# Nanobody mutations at the interface with an ABM domain-containing protein

The target is an ABM domain-containing protein from Gammaproteobacteria.

Target sequence: MIIVKGSFPIKEDEQPDALALVQALASASRGERGCLAYEVYLQADAPRVIMVWQQWSNLDALEIHFGSEHVGAFLDAIPDMIDGDVTSARFDVSSMDGDPIVEEVGEIVPMVLADNIILH

Starting nanobody, numbered sequentially along the chain: DVQLVESGGGLVQPGGSLRLSCAASGDISNIDIMGWYRQAPGKQRELVATISSDLNTLYADSVKGRFTISRDNAKNTVYLQMNSLRPEDTAVYYCNARDTSNLVLPRSYWGQGTLVTVSS

Predicted complex (target, then binder):
């Protein structure tokens, strides 16, 4: 599973229009195969900063997402609204079975490991 | 900017083969993913195949076993070998190159397209 976090600092007079664009992107992205979540947040102390939290089943799903029409439309519209550095981070999650170990008889329970998490 | 130069399209009979080529030039230091998309008249552009700089490949289900993507990193060139062509493969084929250094603002570059016609 892949988690992608993004942060969009928006020009103050563009914030409502930018939020609408990000919400449209999120809505369309939730319809994609392999999109497990696409959530939109405002930073509480700086609501001109729009944040996204994405969960993808695998790298292939994320690559297909990059080539989608709704991503293309977003990338055409958003650049003039940005005021500051857009940041992103990828988290590679290889073992996220949050369940407690259920039983030890007849079945191997996957271990959850958080190694190889990369922040950029 | 990044420039993509495509070649290899044309008219071919069903069961025939074509090889598409796409050479990338310009500011290519951050390009990781290259690939092919196609658009038939009246349809959405769809993924055909992608290849990373590490030579990891992804294929659309409709082309698996018939199409092979390859890449020459020294020449910054991607190839699509299309075998066992069918009338439904008729489309304009677009080369794509993608900078994924920012995961929420991926930048895509597109070629002009090359027409592939499969007709008896």
């Amino acid at each position: 599973m892949i988690i992608v976090k993004g942060s969009f600092p928006i020009k103050e007079d563009e914030q409502p229009d930018a939020l609408a664009l990000v919400q449209a992107l999120a809505s369309a992205s939730r319809g994609e195969r392999g999109c497990l979540a696409y959530e939109v947040y405002l930073q509480a102390d700086a609501p001109r900063v729009i944040m996204v939290w994405q969960q993808w089943s695998n790298l292939d799903a994320l690559e297909i997402h990059f080539g989608s029409e709704h991503v293309g439309a977003f990338l055409d519209a958003i650049p003039d609204m940005i005021d500051g550095d857009v940041t992103s981070a990828r988290f590679d999650v290889s073992s996220m079975d949050g369940d407690p170990i259920v039983e030890e008889v007849g079945e191997i329970v996957p271990m959850v490991l958080a190694d190889n998490i990369i922040l950029h | 900017d990044v420039q993509l130069v495509e070649s290899g399209g044309g008219l071919v009979q069903p069961g025939g083969s074509l090889r598409l080529s796409c050479a990338a030039s310009g500011d290519i230091s951050n390009i990781d993913i290259m690939g092919w998309y196609r658009q038939a008249p009246g349809k959405q552009r769809e993924l055909v195949a992608t290849i990373s700089s590490d030579l990891n490949t992804l294929y659309a289900d409709s082309v698996k076993g018939r199409f092979t993507i390859s890449r020459d990193n020294a020449k910054n060139t991607v190839y699509l070998q299309m075998n066992s062509l069918r009338p439904e493969d008729t489309a304009v084929y677009y080369c794509n190159a993608r900078d994924t250094s920012n995961l929420v603002l991926p930048r895509s570059y597109w070629g002009q397209g090359t027409l592939v016609t499969v007709s008896s």

All structures, and all verdicts on whether a mutation strengthens, weakens or preserves binding, are computed rather than measured.

## The base of CDR3

Per the model, R98T probably does not alter affinity for the target. The binder's Arg98 packs against target Phe66, whereas threonine finds no lasting partner. That packing appears dispensable, and the starting design remains the baseline.

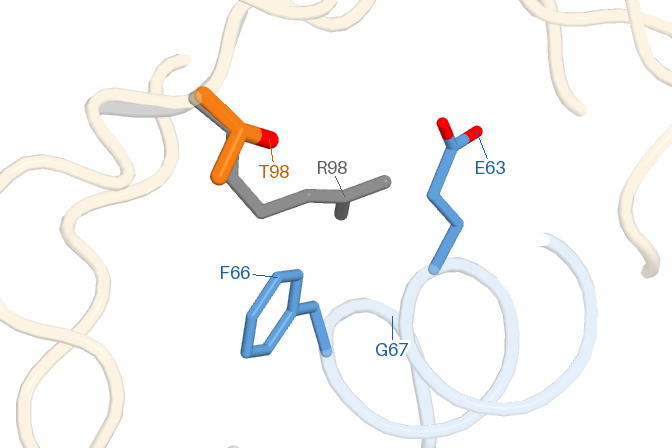
R98T beside target Glu63, Phe66 and Gly67, with the old side chain in gray, the new one in orange and target residues in blue. In every panel, a dashed line is a polar contact in that particular model; the description keeps to bonds found in a majority of the models.

The R98Y substitution reduces predicted affinity. Tyrosine keeps the packing on target Phe66 and adds a hydrogen bond to the backbone of target Glu63, so the contacts do not explain the decline. Arg98 stays in the binder.

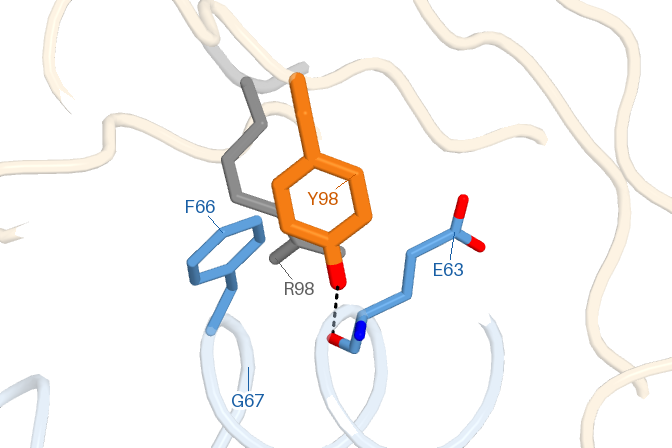
R98Y with target Glu63, Phe66 and Gly67.

## CDR2 and the acidic helix

With D54S, the binder is predicted to grip the target better. Its Asp54 has no stable contact, while serine donates a hydrogen bond to target Glu63. Replacing a negative charge with a small donor plausibly suits this acidic surface.

Nearby contacts rearrange: binder Ile33 moves from target Glu63 to Phe66, and binder Asp32 settles against Glu63 despite their like charges. Binder Leu58 and Arg98 lose their packing on target Asp60 and Phe66, respectively. This mutant becomes the baseline.

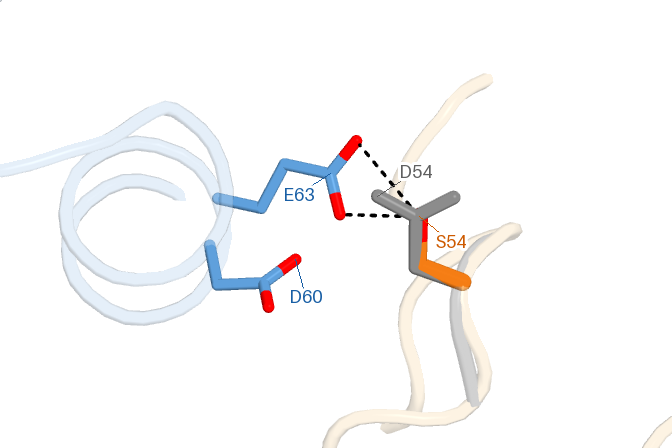
D54S with target Asp60 and Glu63, the old binder superimposed on the new pose.

In the model, N56E likely disfavors complex formation. The binder's Asn56 hydrogen-bonds to target Asp60 and packs on Ile64. Glutamate retains the packing but puts a negative charge beside Asp60, probably trading attraction for repulsion. The hydrogen bond from binder Thr50 to the backbone of target Gly67 also disappears, and the mutation is dropped.

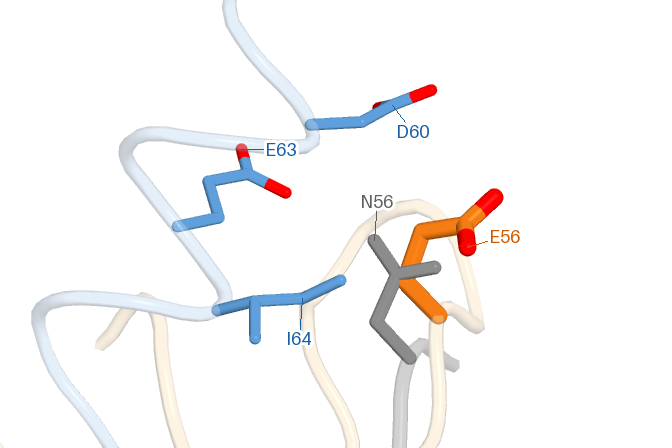
N56E with target Asp60, Glu63 and Ile64.

## The tip of CDR3

Per the model, N102S probably lowers affinity sharply. The binder's Asn102 hydrogen-bonds to the backbone of target Val86, whereas serine only grazes target Ser88. The shorter side chain seems unable to reach an important anchor, so asparagine is kept.

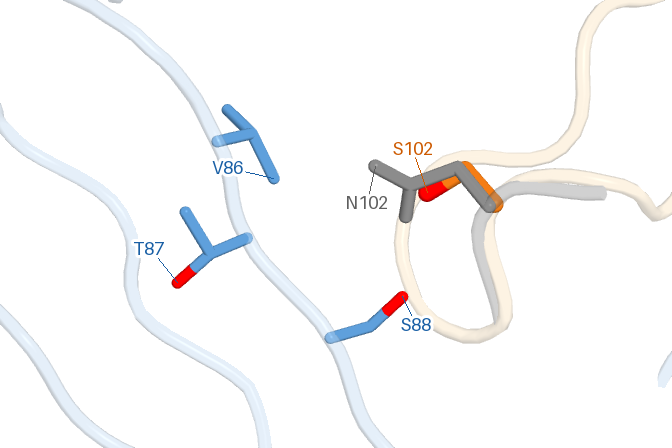
N102S with target Val86, Thr87 and Ser88.

The L105F substitution is computed to reduce affinity. The binder's Leu105 rests on target Val86, and phenylalanine extends that contact to Leu75, Ile78 and Pro79. Broader hydrophobic packing brings no benefit here, for reasons the contacts do not reveal, and the baseline stands.

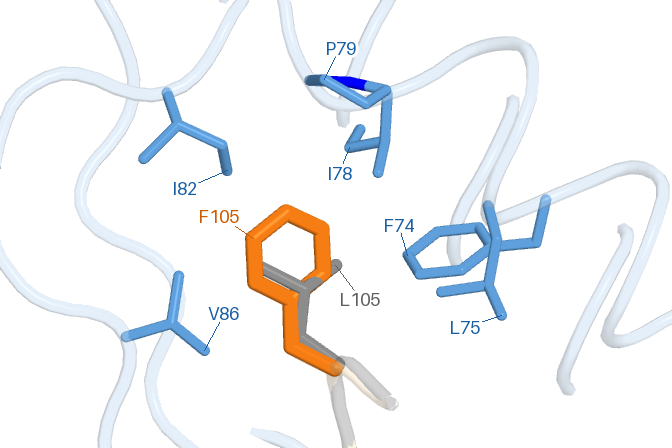
L105F with target Phe74, Leu75, Ile78, Pro79, Ile82 and Val86.

## CDR2 and CDR3 along the helical face

With S52Y, the binder is expected to grip the target far worse. Its Ser52 both packs against and hydrogen-bonds to target Glu63, but tyrosine preserves only the packing. In CDR1, Asp32 and Ile33 also lose their contacts with target Glu63 and Phe66, respectively. The ring may be too large for this close approach, and serine is retained.

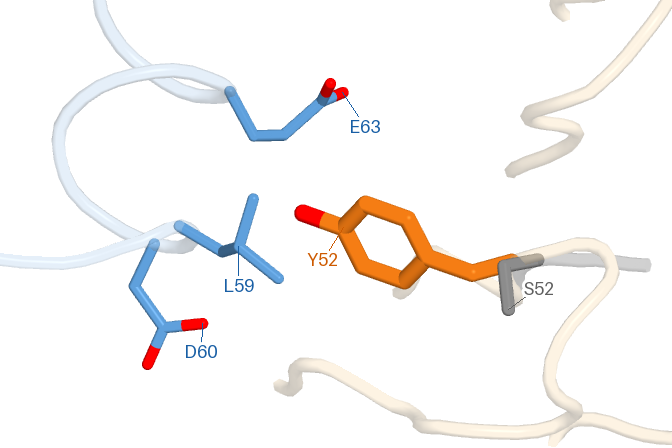
S52Y with target Leu59, Asp60 and Glu63, the old binder superimposed on the new pose.

T100S likely disfavors formation of the modelled complex. Both side chains pack on target Phe66, but with serine the binder shifts. Its Asp32 and Ile33 leave target Glu63 and Phe66, while its Tyr37, Leu47 and Leu58 meet target Gly67, Ile64 and Asp60, respectively. Threonine's extra methyl group may help seat CDR3, and Thr100 stays.

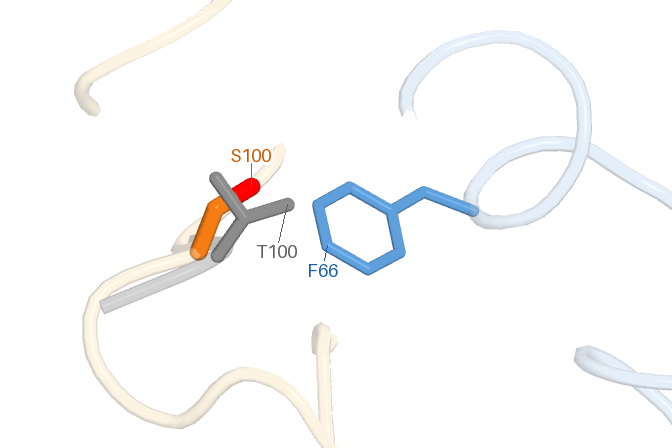
T100S with target Phe66.

Per the model, S54Y probably lowers affinity by a wide margin. Tyrosine packs on target Leu59 and Glu63 but gives up serine's hydrogen bond to Glu63. Binder Thr50 also loses its bond to target Gly67, and binder Arg98 its packing on target Leu75. Together with the aspartate result, this suggests that the position needs a small, neutral donor, so Ser54 remains.

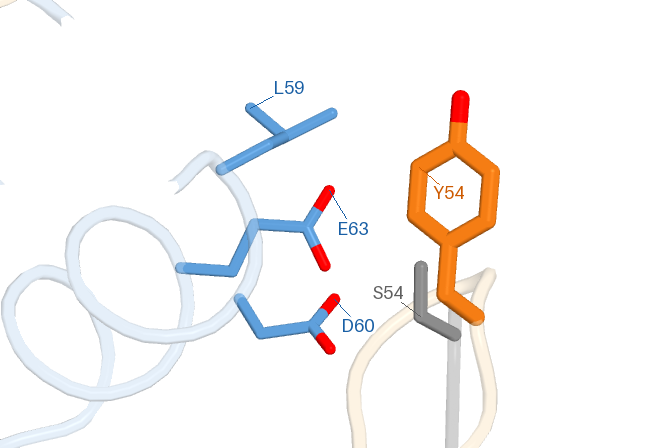
S54Y with target Leu59, Asp60 and Glu63.

The L58H substitution reduces predicted affinity. The binder's Leu58 only brushes target Ile64, Gly67 and Ser68, and histidine makes similarly faint contact with Gly67 and Glu69. Losing the nonpolar contact with Ile64 may contribute, although such light contacts are weak evidence. The mutation is not kept.

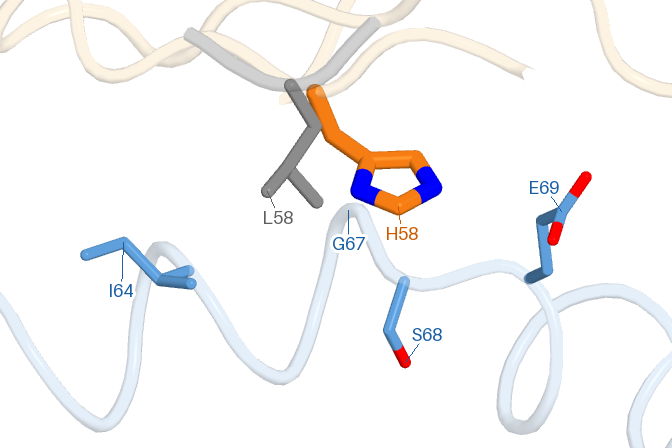
L58H with target Ile64, Gly67, Ser68 and Glu69.

## The hydrophobic contacts of CDR3 and CDR1

With L105Y, the binder is predicted to grip the target about the same. Tyrosine keeps leucine's contact with target Val86 and adds Leu75 and Ile78. Because this ring is tolerated, bulk alone cannot account for the phenylalanine result. Neither aromatic residue improves on Leu105, which remains in the baseline.

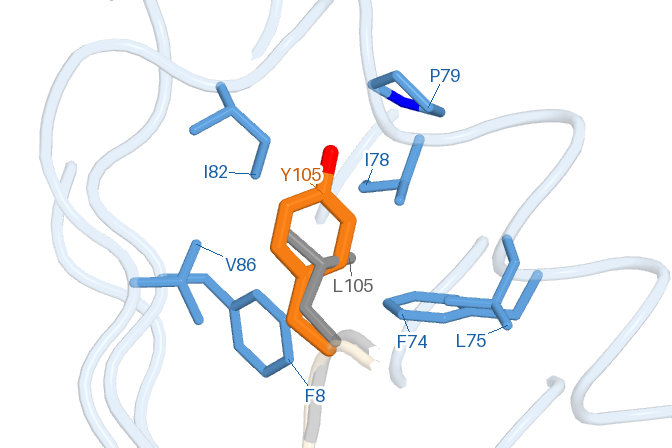
L105Y with target Phe8, Phe74, Leu75, Ile78, Pro79, Ile82 and Val86.

In the model, L103W likely disfavors complex formation strongly. The binder's Leu103 packs among target Val4, Phe66, Ser88, Ala89 and Arg90, and its backbone hydrogen-bonds to Ser88. Tryptophan preserves most of this, including the hydrogen bond, but exchanges target Val4 for Leu62. The indole presumably fits poorly between strands and helix, and leucine is retained.

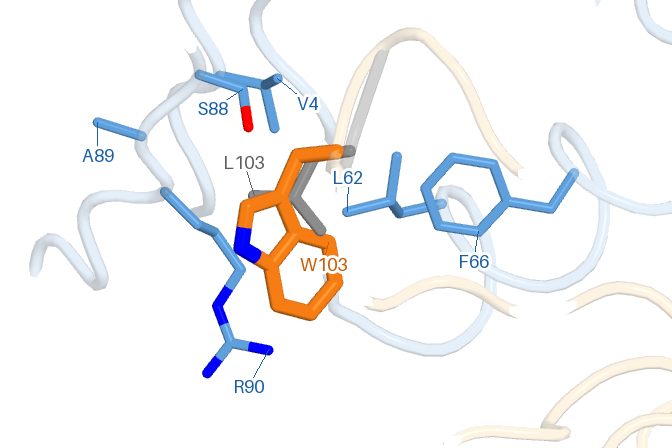
L103W with target Val4, Leu62, Phe66, Ser88, Ala89 and Arg90.

Per the model, S101Q probably leaves affinity unchanged. Serine and glutamine alike make only glancing contact with target Ser88, so this CDR3 side chain seems to contribute little. The baseline keeps Ser101.

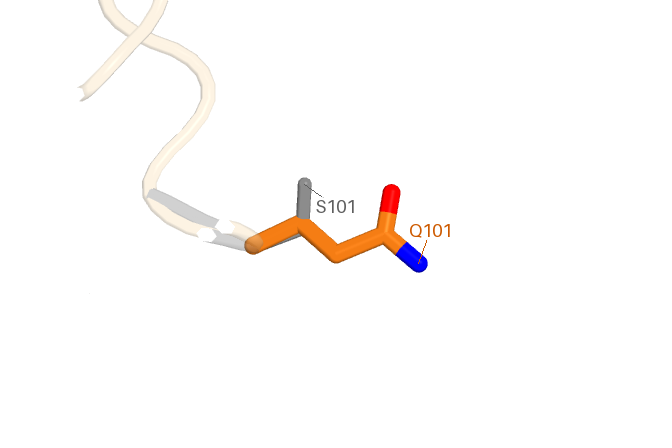
S101Q, with no target residue near enough to be drawn.

The I33L substitution greatly reduces computed affinity. In the binder's CDR1, Ile33 packs on target Phe66 and Gly67, whereas leucine merely skims Glu63. Binder Asp32, Leu47 and Thr50 also lose their respective contacts with target Glu63, Glu69 and Gly67. Since the two side chains are isomers, the position of the branch probably matters, and isoleucine stays.

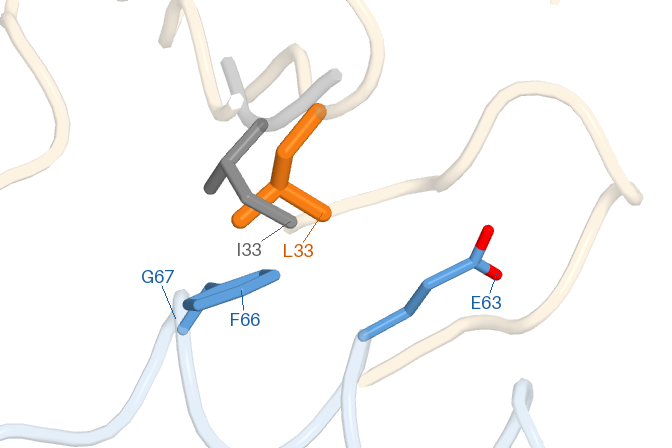
I33L with target Glu63, Phe66 and Gly67.

With V104L, the binder is expected to grip the target much worse. Its Val104 sits on target Gly6, Phe8 and Ser88. Leucine keeps Gly6 and Phe8 but loses Ser88, reaching Val52 and Val86 instead. The hollow over the glycine may suit only a compact side chain, and the mutation is discarded.

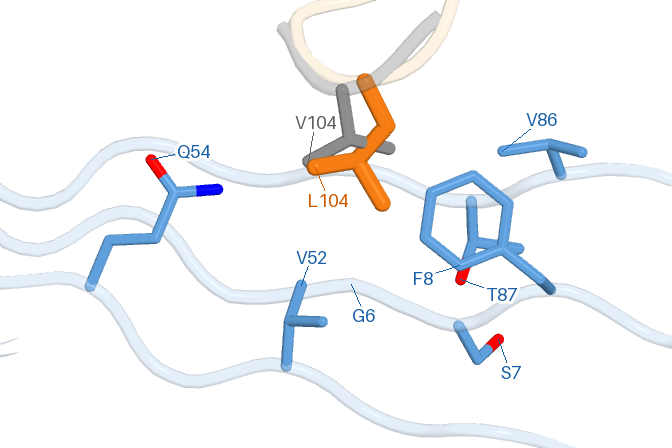
V104L with target Gly6, Ser7, Phe8, Val52, Gln54, Val86 and Thr87.

## CDR2 against the helix

L58I likely favors formation of the modelled complex. Where leucine makes only fleeting contact, isoleucine packs on target Ile64 and Gly67. Branching nearer the backbone may present a better nonpolar surface to the helix than leucine or histidine does. The mutant, carrying both D54S and L58I, becomes the baseline.

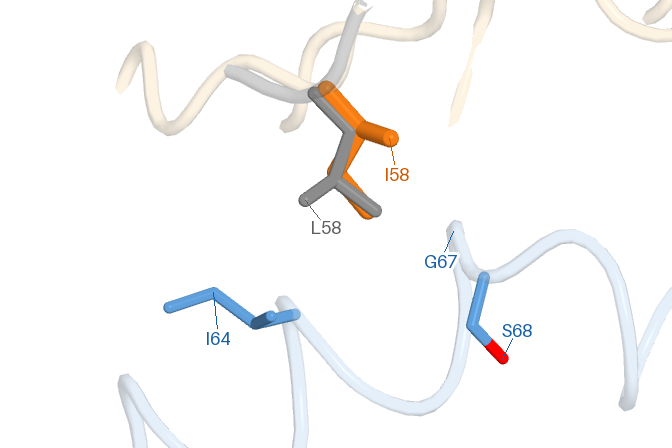
L58I with target Ile64, Gly67 and Ser68.

Per the model, S52K probably lowers affinity steeply. Lysine replaces serine's hydrogen bond and packing with a salt bridge to target Glu63, but binder Asp32 leaves Glu63, and binder Ile33 moves onto it from target Phe66. The complementary charge apparently cannot compensate for a long side chain that disturbs CDR1. The baseline is unchanged.

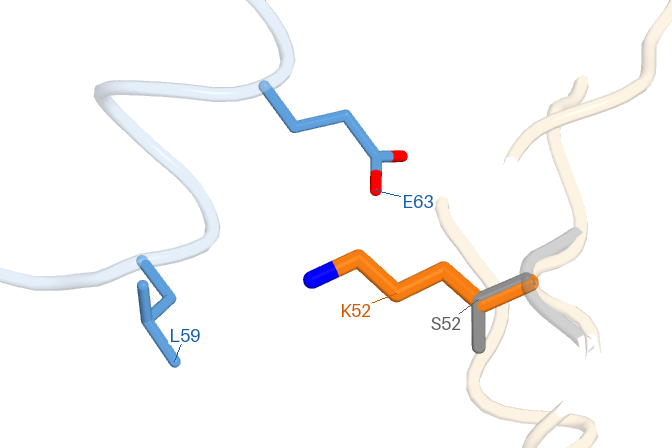
S52K with target Leu59 and Glu63, the old binder superimposed on the new pose.

The S52W substitution markedly reduces predicted affinity. Tryptophan abandons target Glu63 and packs on Leu59, while binder Asp32 and Ile33 lose target Glu63 and Gly67, respectively. Tyrosine, lysine and tryptophan all disrupt CDR1 contacts, which points to size as their shared problem. Ser52 is kept.

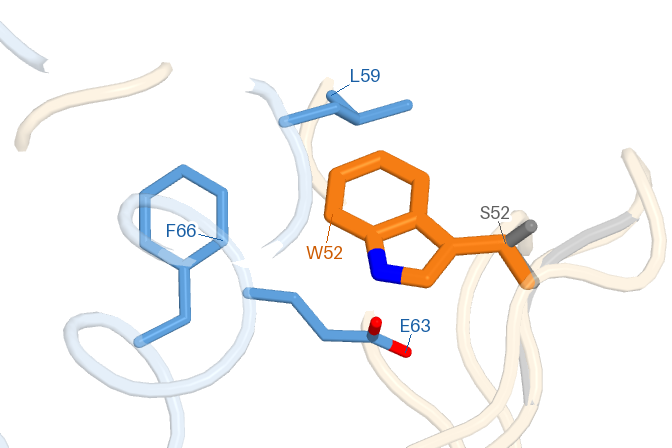
S52W with target Leu59, Glu63 and Phe66, the old binder superimposed on the new pose.

## What the target asks of a binder

The best design combines D54S and L58I. Its interface is modelled with confidence, and it is predicted to bind far better than the starting nanobody.

Final sequence: DVQLVESGGGLVQPGGSLRLSCAASGDISNIDIMGWYRQAPGKQRELVATISSSLNTIYADSVKGRFTISRDNAKNTVYLQMNSLRPEDTAVYYCNARDTSNLVLPRSYWGQGTLVTVSS

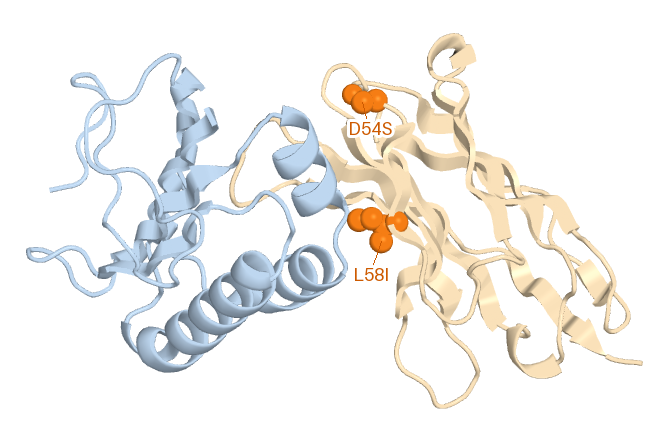
The final complex, with the target in pale blue, the binder in pale orange and the side chains that differ from the start as orange spheres.

Along the target's helix, the predictions favor small, neutral hydrogen-bonding residues opposite the acidic side chains: binder Ser52 and Ser54 for target Glu63, and binder Asn56 for target Asp60. They also favor β-branched side chains, with binder Ile33, Ile58 and Thr100 covering the patch formed by target Ile64, Phe66 and Gly67.

At the target's strands, the preferred CDR3 has Asn102 to reach the backbone of target Val86, Leu103 to lie between target Val4 and Phe66, and a compact Val104 over target Gly6 and Phe8. Binder positions 98, 101 and 105 tolerate threonine, glutamine and tyrosine, respectively, without a predicted gain.

In the binder, the predictions argue against acidic residues at 54 and 56, larger side chains at 52, 54, 103 and 104, and serine at 100 or 102. Leucine at 33, histidine at 58, tyrosine at 98 and phenylalanine at 105 are also disfavored. Throughout, a close fit that preserves neighboring contacts appears to matter more than added bulk or an extra salt bridge.